The target was a bacterial cysteine dioxygenase with the sequence: MKTKKEHAAIPQDLESLISALSEGERTTYNHLMHAIKFTPTILEKYASWSDTCYTRNCIVDTEKYELILICWCAGQATPIHDHDGEECWVKVISGAFKETIYKADDIGILQFERMGISNVNEVTYMKDFMGFHTLENISGEKCMSLHLYAKPIRKCRVFDVESETFADKQLGYDTRA

The starting design was a helical minibinder of 63 residues: NNEVRRKFQALLLRFQEEFADNPEAMAKGKRFVEIYKALKEEGASDEAFEELIRQFEELFRSL

In silico complex, binder last:
Amino acid sequence: MKTKKEHAAIPQDLESLISALSEGERTTYNHLMHAIKFTPTILEKYASWSDTCYTRNCIVDTEKYELILICWCAGQATPIHDHDGEECWVKVISGAFKETIYKADDIGILQFERMGISNVNEVTYMKDFMGFHTLENISGEKCMSLHLYAKPIRKCRVFDVESETFADKQLGYDTRA
Amino acid sequence: NNEVRRKFQALLLRFQEEFADNPEAMAKGKRFVEIYKALKEEGASDEAFEELIRQFEELFRSL
């Protein structure tokens, strides 16, 4: 049992990734997410698309971790949000994304921290003490990203530009595996 | 005052995103953040915050 796990190659498909995440410790997640190189074809059966908002497509939802596919029509973006204190890895499966990072200072003022562009196979890592962010599909076409949460998130804080307030948002899925 | 804070927050984010690649503008915006913090710490009046916001809006329009 241990020998088989210790000799396992880099996951080449989704089933192999799920096995590695389920059998491994949280300390393996960063390596696994950076190592995989999945095409959209591998993930297509989980995909769904909406013209009004990006979709959250559940692949795995366990007490240990959450793995979801997010599908983005051209120009779709998240609000400014956090991840309820949980670690998140975002792997670009197709297209390109702009990530903008915001931090709240010690008196609660939210400030722009930095912006970056992530291309296919790049991974971004987010933890609550690192702030809030937006992700935006900037490729001009449909894109996919794979999201790993070290523990499932059921809510997050969202900054609403229209009301200029933070609100708790309950998180759900558009589809389930 | 929650409304004053929300107005300043929204203006600050729009400014910083608009001028992220302009170090001189970003430095000017940072001065507004420092003034805001000072006003808050001393318990300044709503009129002081409203004046700060008007000046920040003027900076935004001047760029």

The site consisted mainly of the target's strands and connecting loop between Y102 and F112, together with F159 and E164. It offered hydrophobic side chains, acidic loop residues and backbone groups available for hydrogen bonding. The binder approached it with helices 1 and 2. All structures and outcomes described here were computed, and none came from an experiment. Each candidate was made from the best design so far, the incumbent, and compared with it.

## Candidate 1: Q16N

Q16, on binder helix 1, lay against target Q111 and F112, hydrogen-bonding to Q111 and to the backbone of F112. In this binder, Q16N sharply reduced predicted binding. The candidate could not be placed reliably on the target. Asparagine keeps the amide but is one methylene shorter, so the position probably depended on glutamine's reach.

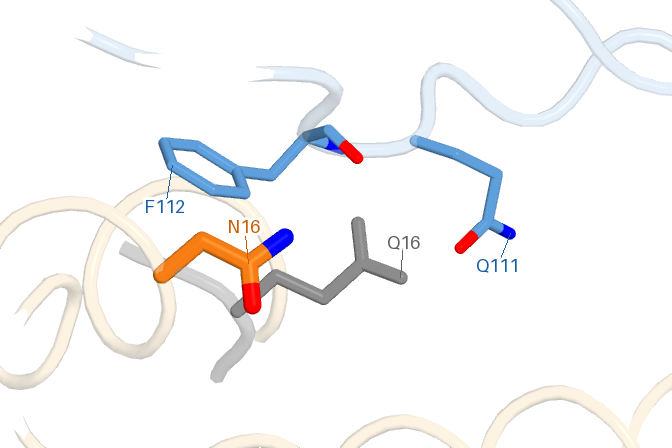
Q16N beside target Q111 and F112, with the old side chain in gray, the new one in orange and target residues in blue. Throughout, dashed lines are the polar contacts of just the one model drawn; a bond that most other predictions lack is treated as absent in the text.

## Candidate 2: Y36W

Binder Y36, on helix 2, rested on target I109. When Y36W was tried, modelled binding dropped. No dependable pose emerged, although the larger indole may have fitted poorly in the space that tyrosine occupied.

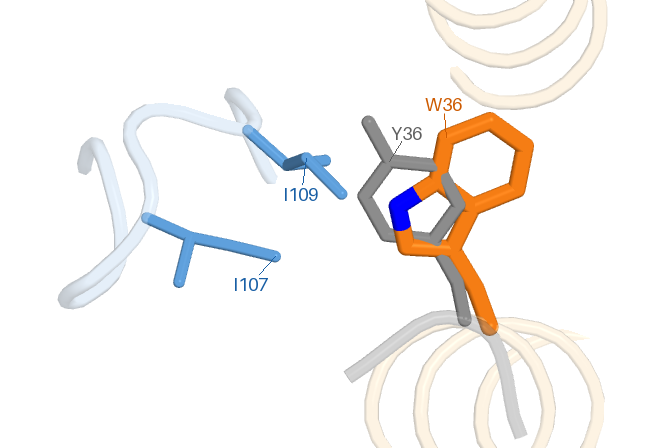
Y36W with target I107 and I109.

## Candidate 3: R5H/Q9F

On helix 1, R5 and Q9 hydrogen-bonded to the target backbone at I107 and L110, respectively, and Q9 also touched target L110 and F159. Variant R5H/Q9F, assessed against the target, showed a large loss in predicted affinity. Its binding geometry was uncertain. Phenylalanine cannot reproduce the amide's hydrogen bond, and histidine is shorter than arginine, so either replacement could have been responsible.

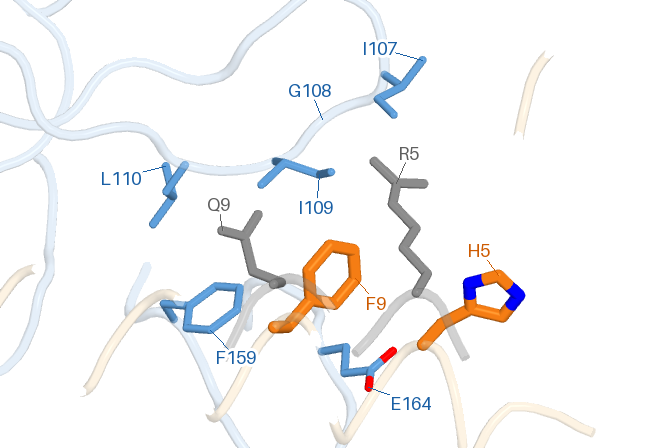
R5H/Q9F with target I107 to L110, F159 and E164.

## Candidate 4: N1R/F49K

Neither N1, at the binder's amino terminus, nor F49, on helix 3, made lasting contact with the target. Introducing N1R/F49K gave tighter predicted binding, and this candidate became the incumbent. The new residues made no lasting contact either, so the interface did not explain the gain. Added positive charge may have complemented the acidic site at a distance, but the two replacements were never separated.

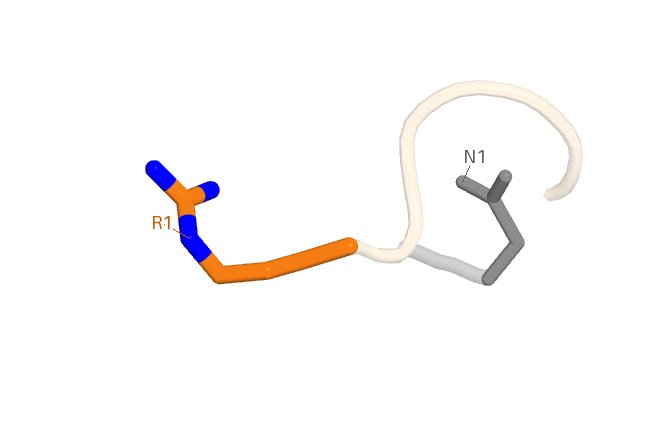
N1R, with the old binder laid onto the new pose and no target residue near enough to draw.

## Candidate 5: F60K

F60, also on helix 3, had no consistent partner on the target. In this binder, F60K left predicted binding essentially unaltered, and the incumbent was retained. K60 likewise did not engage the target, and the result suggested that extra positive charge was not helpful everywhere.

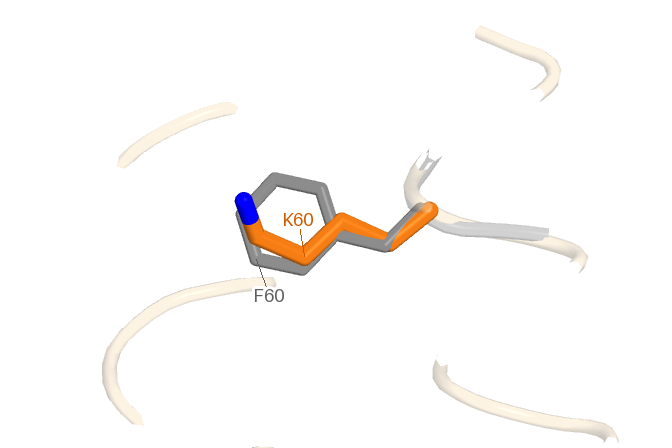
F60K, with no target residue near enough to draw.

## Candidate 6: K37E

K37, on helix 2, formed salt bridges with target D105 and D106 and leaned on I107. When K37E was tried, modelled binding fell steeply. The candidate had no well-defined placement. Reversing the charge probably turned attraction to the acidic loop into repulsion.

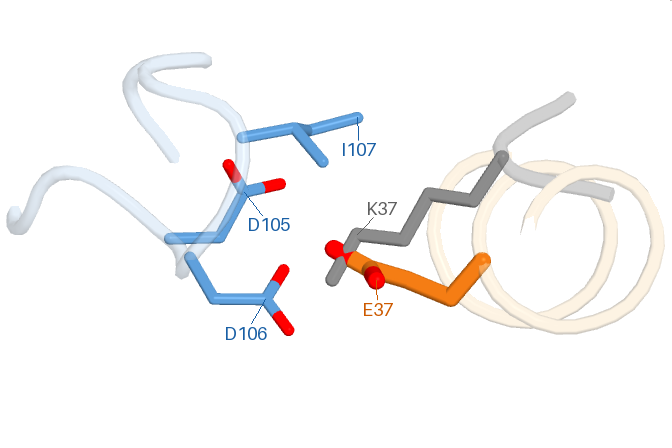
K37E with target D105, D106 and I107.

## Candidate 7: E17V/K40V

E17, on helix 1, hydrogen-bonded to target Y102 and lay against it and F112, while K40, on helix 2, grazed target I107. Variant E17V/K40V showed a gain in computed affinity and became the incumbent.

V17 met target I80, whereas V40 had no persistent contact in this model. The binder also shifted: its A10 reached target F159 and E164, and its L13 reached F159, while R5 lost a salt bridge to target E164 and R6 left E162. The gain may have come from this reseating of helix 1 against hydrophobic surface, but could not be assigned to either valine alone.

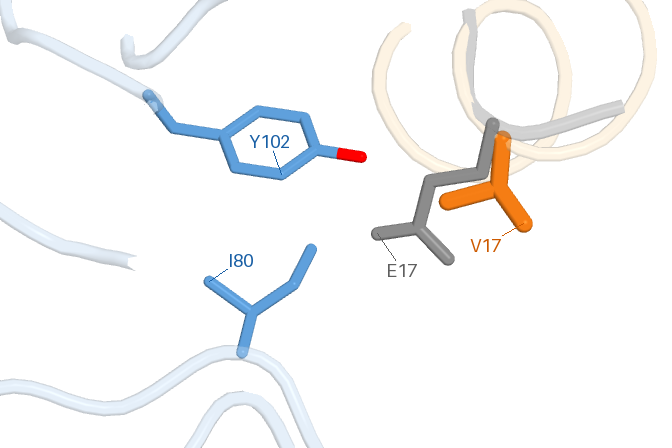
E17V with target I80 and Y102, the old binder laid onto the new pose.

## Candidate 8: L12K/Q16L

Binder L12 and Q16, a turn apart on helix 1, both touched target Q111, and Q16 also lay against F112 and bonded to its backbone. Introducing L12K/Q16L gave much looser predicted binding. No reliable complex was obtained. A leucine side chain at position 16 could not supply the hydrogen bond, and lysine at 12 put a charge at a packing position; either or both may have mattered.

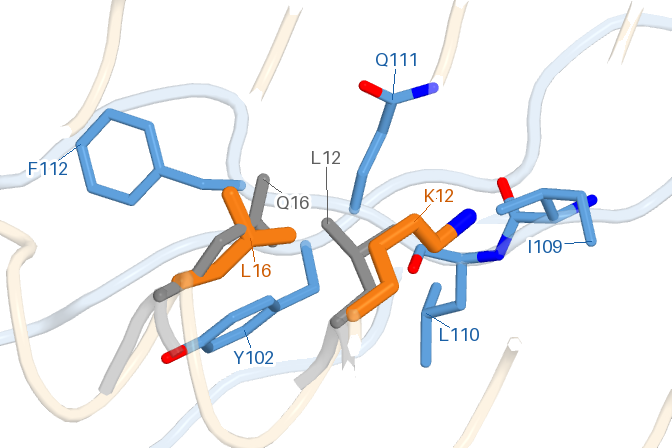
L12K/Q16L laid onto the earlier design's pose, with target Y102 and I109 to F112.

## Candidate 9: L12F/L13F

While binder L12 rested on target Q111, its neighbour L13 sat among target Y102, L110, F159 and F166. In this binder, L12F/L13F greatly reduced predicted binding.

Binder F12 touched target I109 and Q111, and F13 touched I80, Y102 and F159 but not L110 or F166. New hydrogen bonds to the target backbone appeared elsewhere, yet binder R5 lost its bond to G108, Q9 its packing against L110, and A10 its contact with F159. One or both rings were probably too bulky for helix 1 to sit as before.

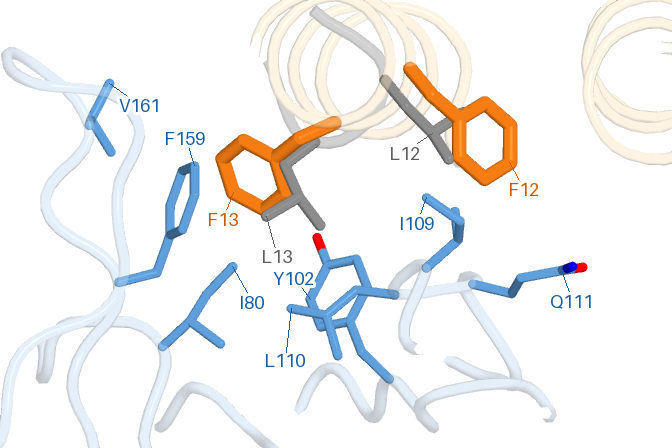
L12F/L13F with target I80, Y102, I109, L110, Q111, F159 and V161.

## Candidate 10: V33A

V33, on helix 2, only brushed target D105 and Q111. When V33A was tried, modelled binding rose, and the replacement was carried forward. A33 kept a marginal contact with Q111, and binder K37 gave up target D105 while settling against D106. A smaller side chain may have let helix 2 fit the loop more comfortably, although the contacts changed too little to establish this.

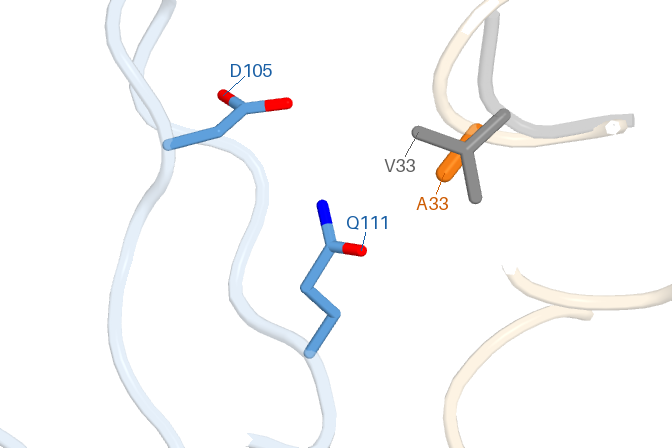
V33A with target D105 and Q111.

## Candidate 11: L12E

In the new incumbent, binder L12 still lay against target Q111. Variant L12E showed a large loss in predicted affinity. Its position on the target could not be resolved. Glutamate is costly to shield from water and brought negative charge toward an acidic site, so leucine's nonpolar surface probably suited this position better.

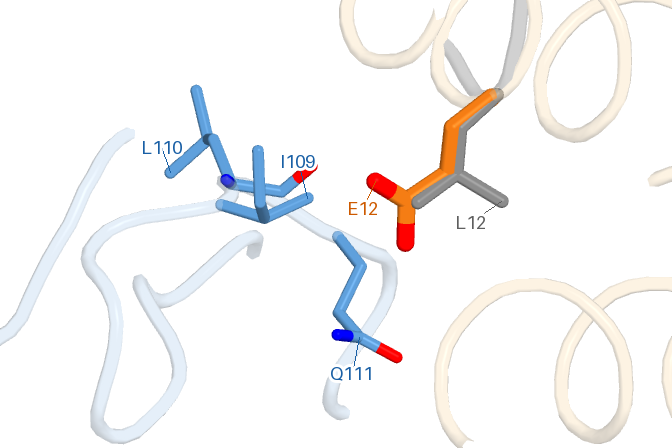
L12E laid onto the earlier design's pose, with target I109, L110 and Q111.

## Candidate 12: L13Y/E41I

Binder L13 occupied the target's hydrophobic cluster of Y102, L110, F159 and F166, while E41, on helix 2, skimmed target I107. Introducing L13Y/E41I gave far looser computed binding.

Y13 kept Y102 but exchanged the rest of the cluster for target I80 and V161, and I41 remained peripheral. Binder R6 gained target E162 and S163, but A10 and L12 lost their packing. Together with candidate 9, this suggested that an aromatic ring fitted poorly at position 13, although neither candidate isolated it.

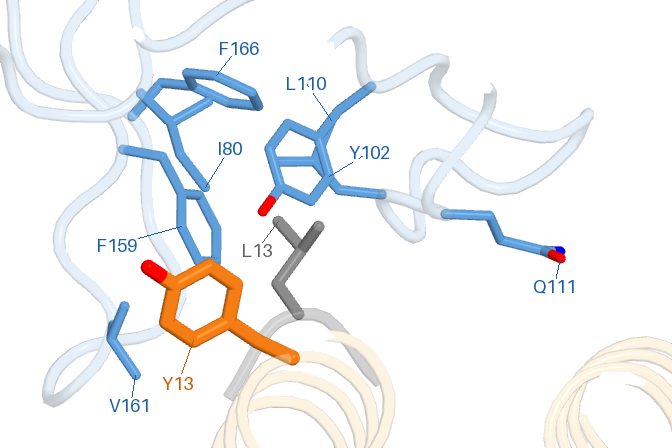
L13Y with target I80, Y102, L110, Q111, F159, V161 and F166.

## Candidate 13: R14D/K28A

R14, on helix 1, formed a salt bridge with target E164, whereas K28, on helix 2, had no regular target contact. In this binder, R14D/K28A severely reduced predicted binding. Neither new residue engaged the target, and binder F8, A10 and L13 lost contact with target I109, F159 and F166, respectively. Charge reversal near E164 was the likelier cause.

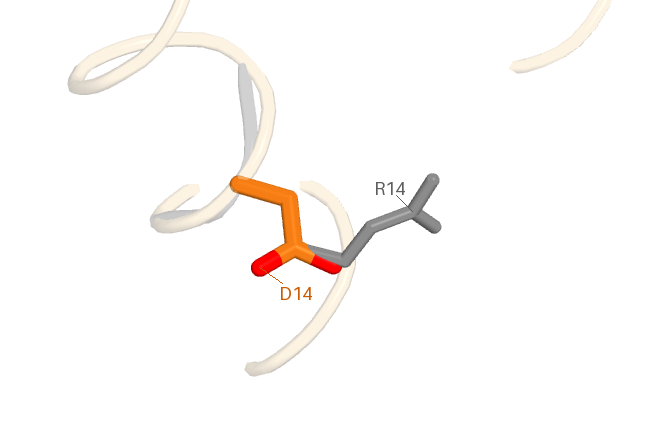
R14D, with the old binder laid onto the new pose and no target residue near enough to draw.

## Candidate 14: R14D

Here binder R14, the partner of target E164, was replaced alone. With R14D, modelled binding again fell steeply, so K28A was not needed for the loss. D14 made no stable contact, and binder A10 and L13 both left target F159, although R6 and Q9 now touched E164. Repulsion between D14 and E164 plausibly unseated this part of the helix.

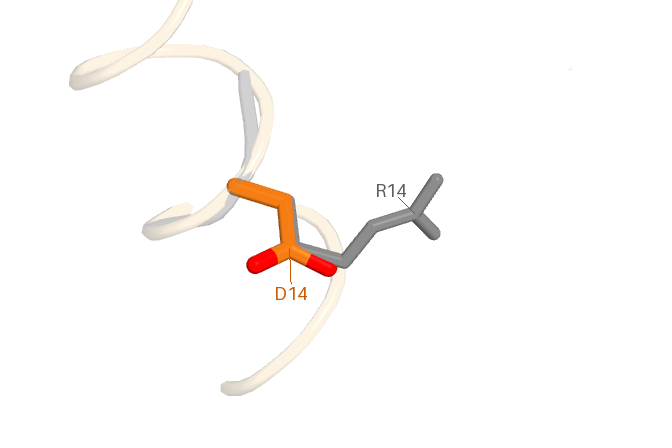
R14D alone, with the old binder laid onto the new pose and no target residue within drawing range.

## Candidate 15: R14I/K30Y

This candidate changed binder R14, paired with target E164, along with K30 on helix 2, which lightly touched target Q111. Variant R14I/K30Y showed no appreciable change in predicted affinity and was not adopted. I14 lay against target F159 and E164, while Y30 grazed Q111 and F112. The salt bridge thus appeared dispensable, perhaps because nonpolar packing compensated as aspartate could not, though Y30 may also have contributed.

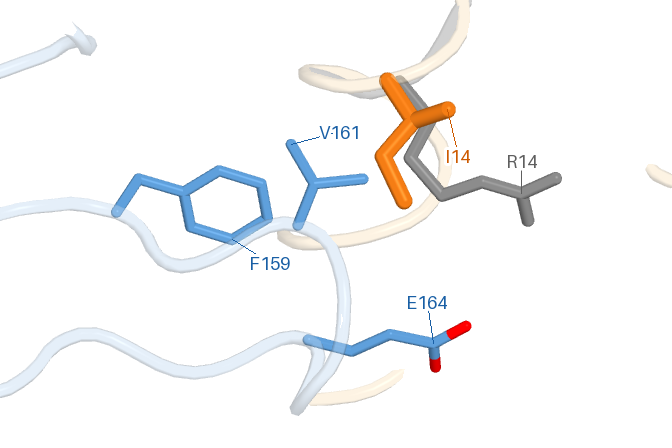
R14I with target F159, V161 and E164.

## Candidate 16: F8Y/A33H

F8, on helix 1, rested on target I109, and binder A33 scarcely reached target Q111. Introducing F8Y/A33H gave looser predicted binding. Y8 retained I109, and H33 touched I109 and hydrogen-bonded to target D105, but binder K37 lost its packing against D106. A preference for a small residue at 33 would fit both this result and V33A, although the hydroxyl of Y8 could also have carried a cost.

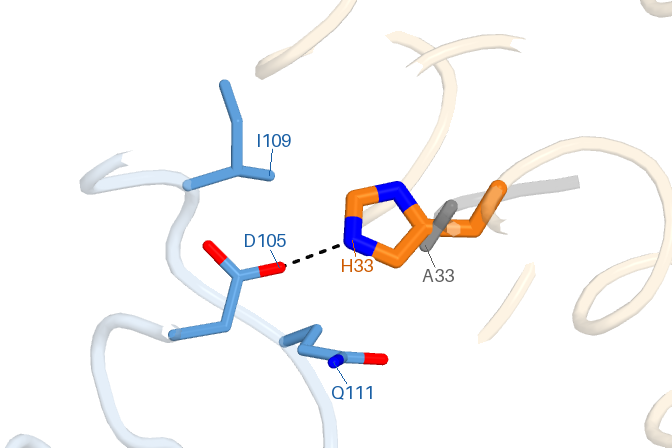
A33H with target D105, I109 and Q111.

## Candidate 17: E18R/V40K

E18, on helix 1, made no sustained target contact, while binder V40 lay against target I107 in the incumbent. When E18R/V40K was tried, modelled binding dropped. R18 found no partner and K40 still touched I107, so the contacts offered little explanation. Valine may have suited the nonpolar I107 better, consistent with candidate 7, but position 40 was never varied alone.

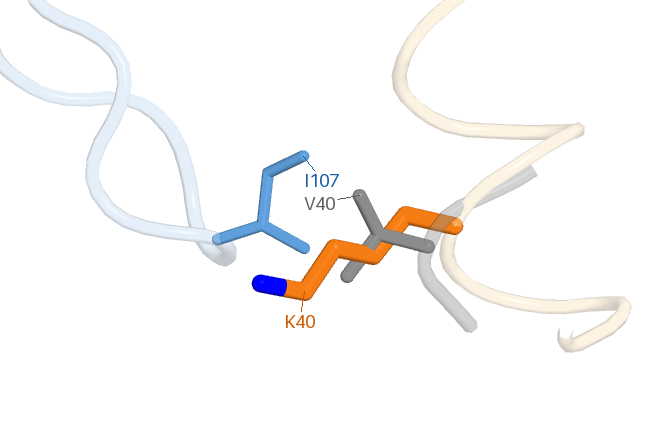
V40K with target I107.

## The final design and the target's preferences

The best design overall was candidate 10, which carried N1R/E17V/V33A/K40V/F49K. It was predicted to bind far better than the starting design, with a confidently modelled interface.

Its sequence was: RNEVRRKFQALLLRFQVEFADNPEAMAKGKRFAEIYKALVEEGASDEAKEELIRQFEELFRSL

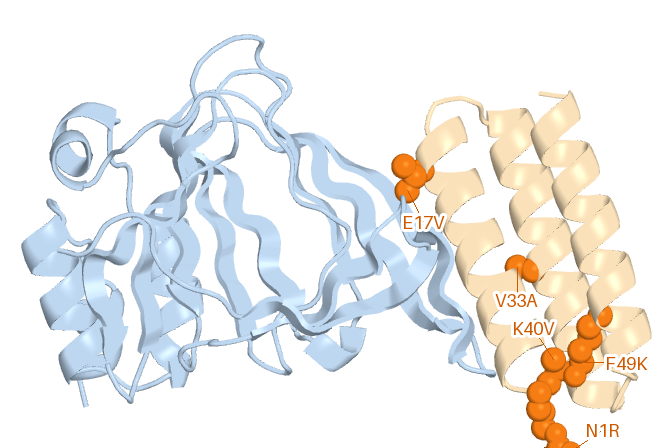
The final complex, with the target in pale blue, the binder in pale orange and side chains that differ from the start as orange spheres.

On helix 1, the predictions favored long polar side chains that reached the target backbone: R5 to I107 and G108, Q9 to L110, and Q16 to F112. Between them lay nonpolar residues, with F8 on target I109, A10 against F159 and E164, L12 on Q111, and L13 among Y102, L110, F159 and F166. Position 14 suited arginine opposite target E164, and isoleucine was tolerated there alongside K30Y.

On helix 2, the predictions favored a small residue at 33, tyrosine at 36 against target I107 and I109, and a positive charge at 37 facing target D105 and D106. Binder M26 and V40 completed the packing, against target F112 and I107, respectively.

The predictions argued against acidic residues at binder positions 12, 14 and 37, a shorter amide at 16 and tryptophan at 36. On the weaker evidence of paired replacements, they also disfavored aromatic rings at 9, 12 and 13.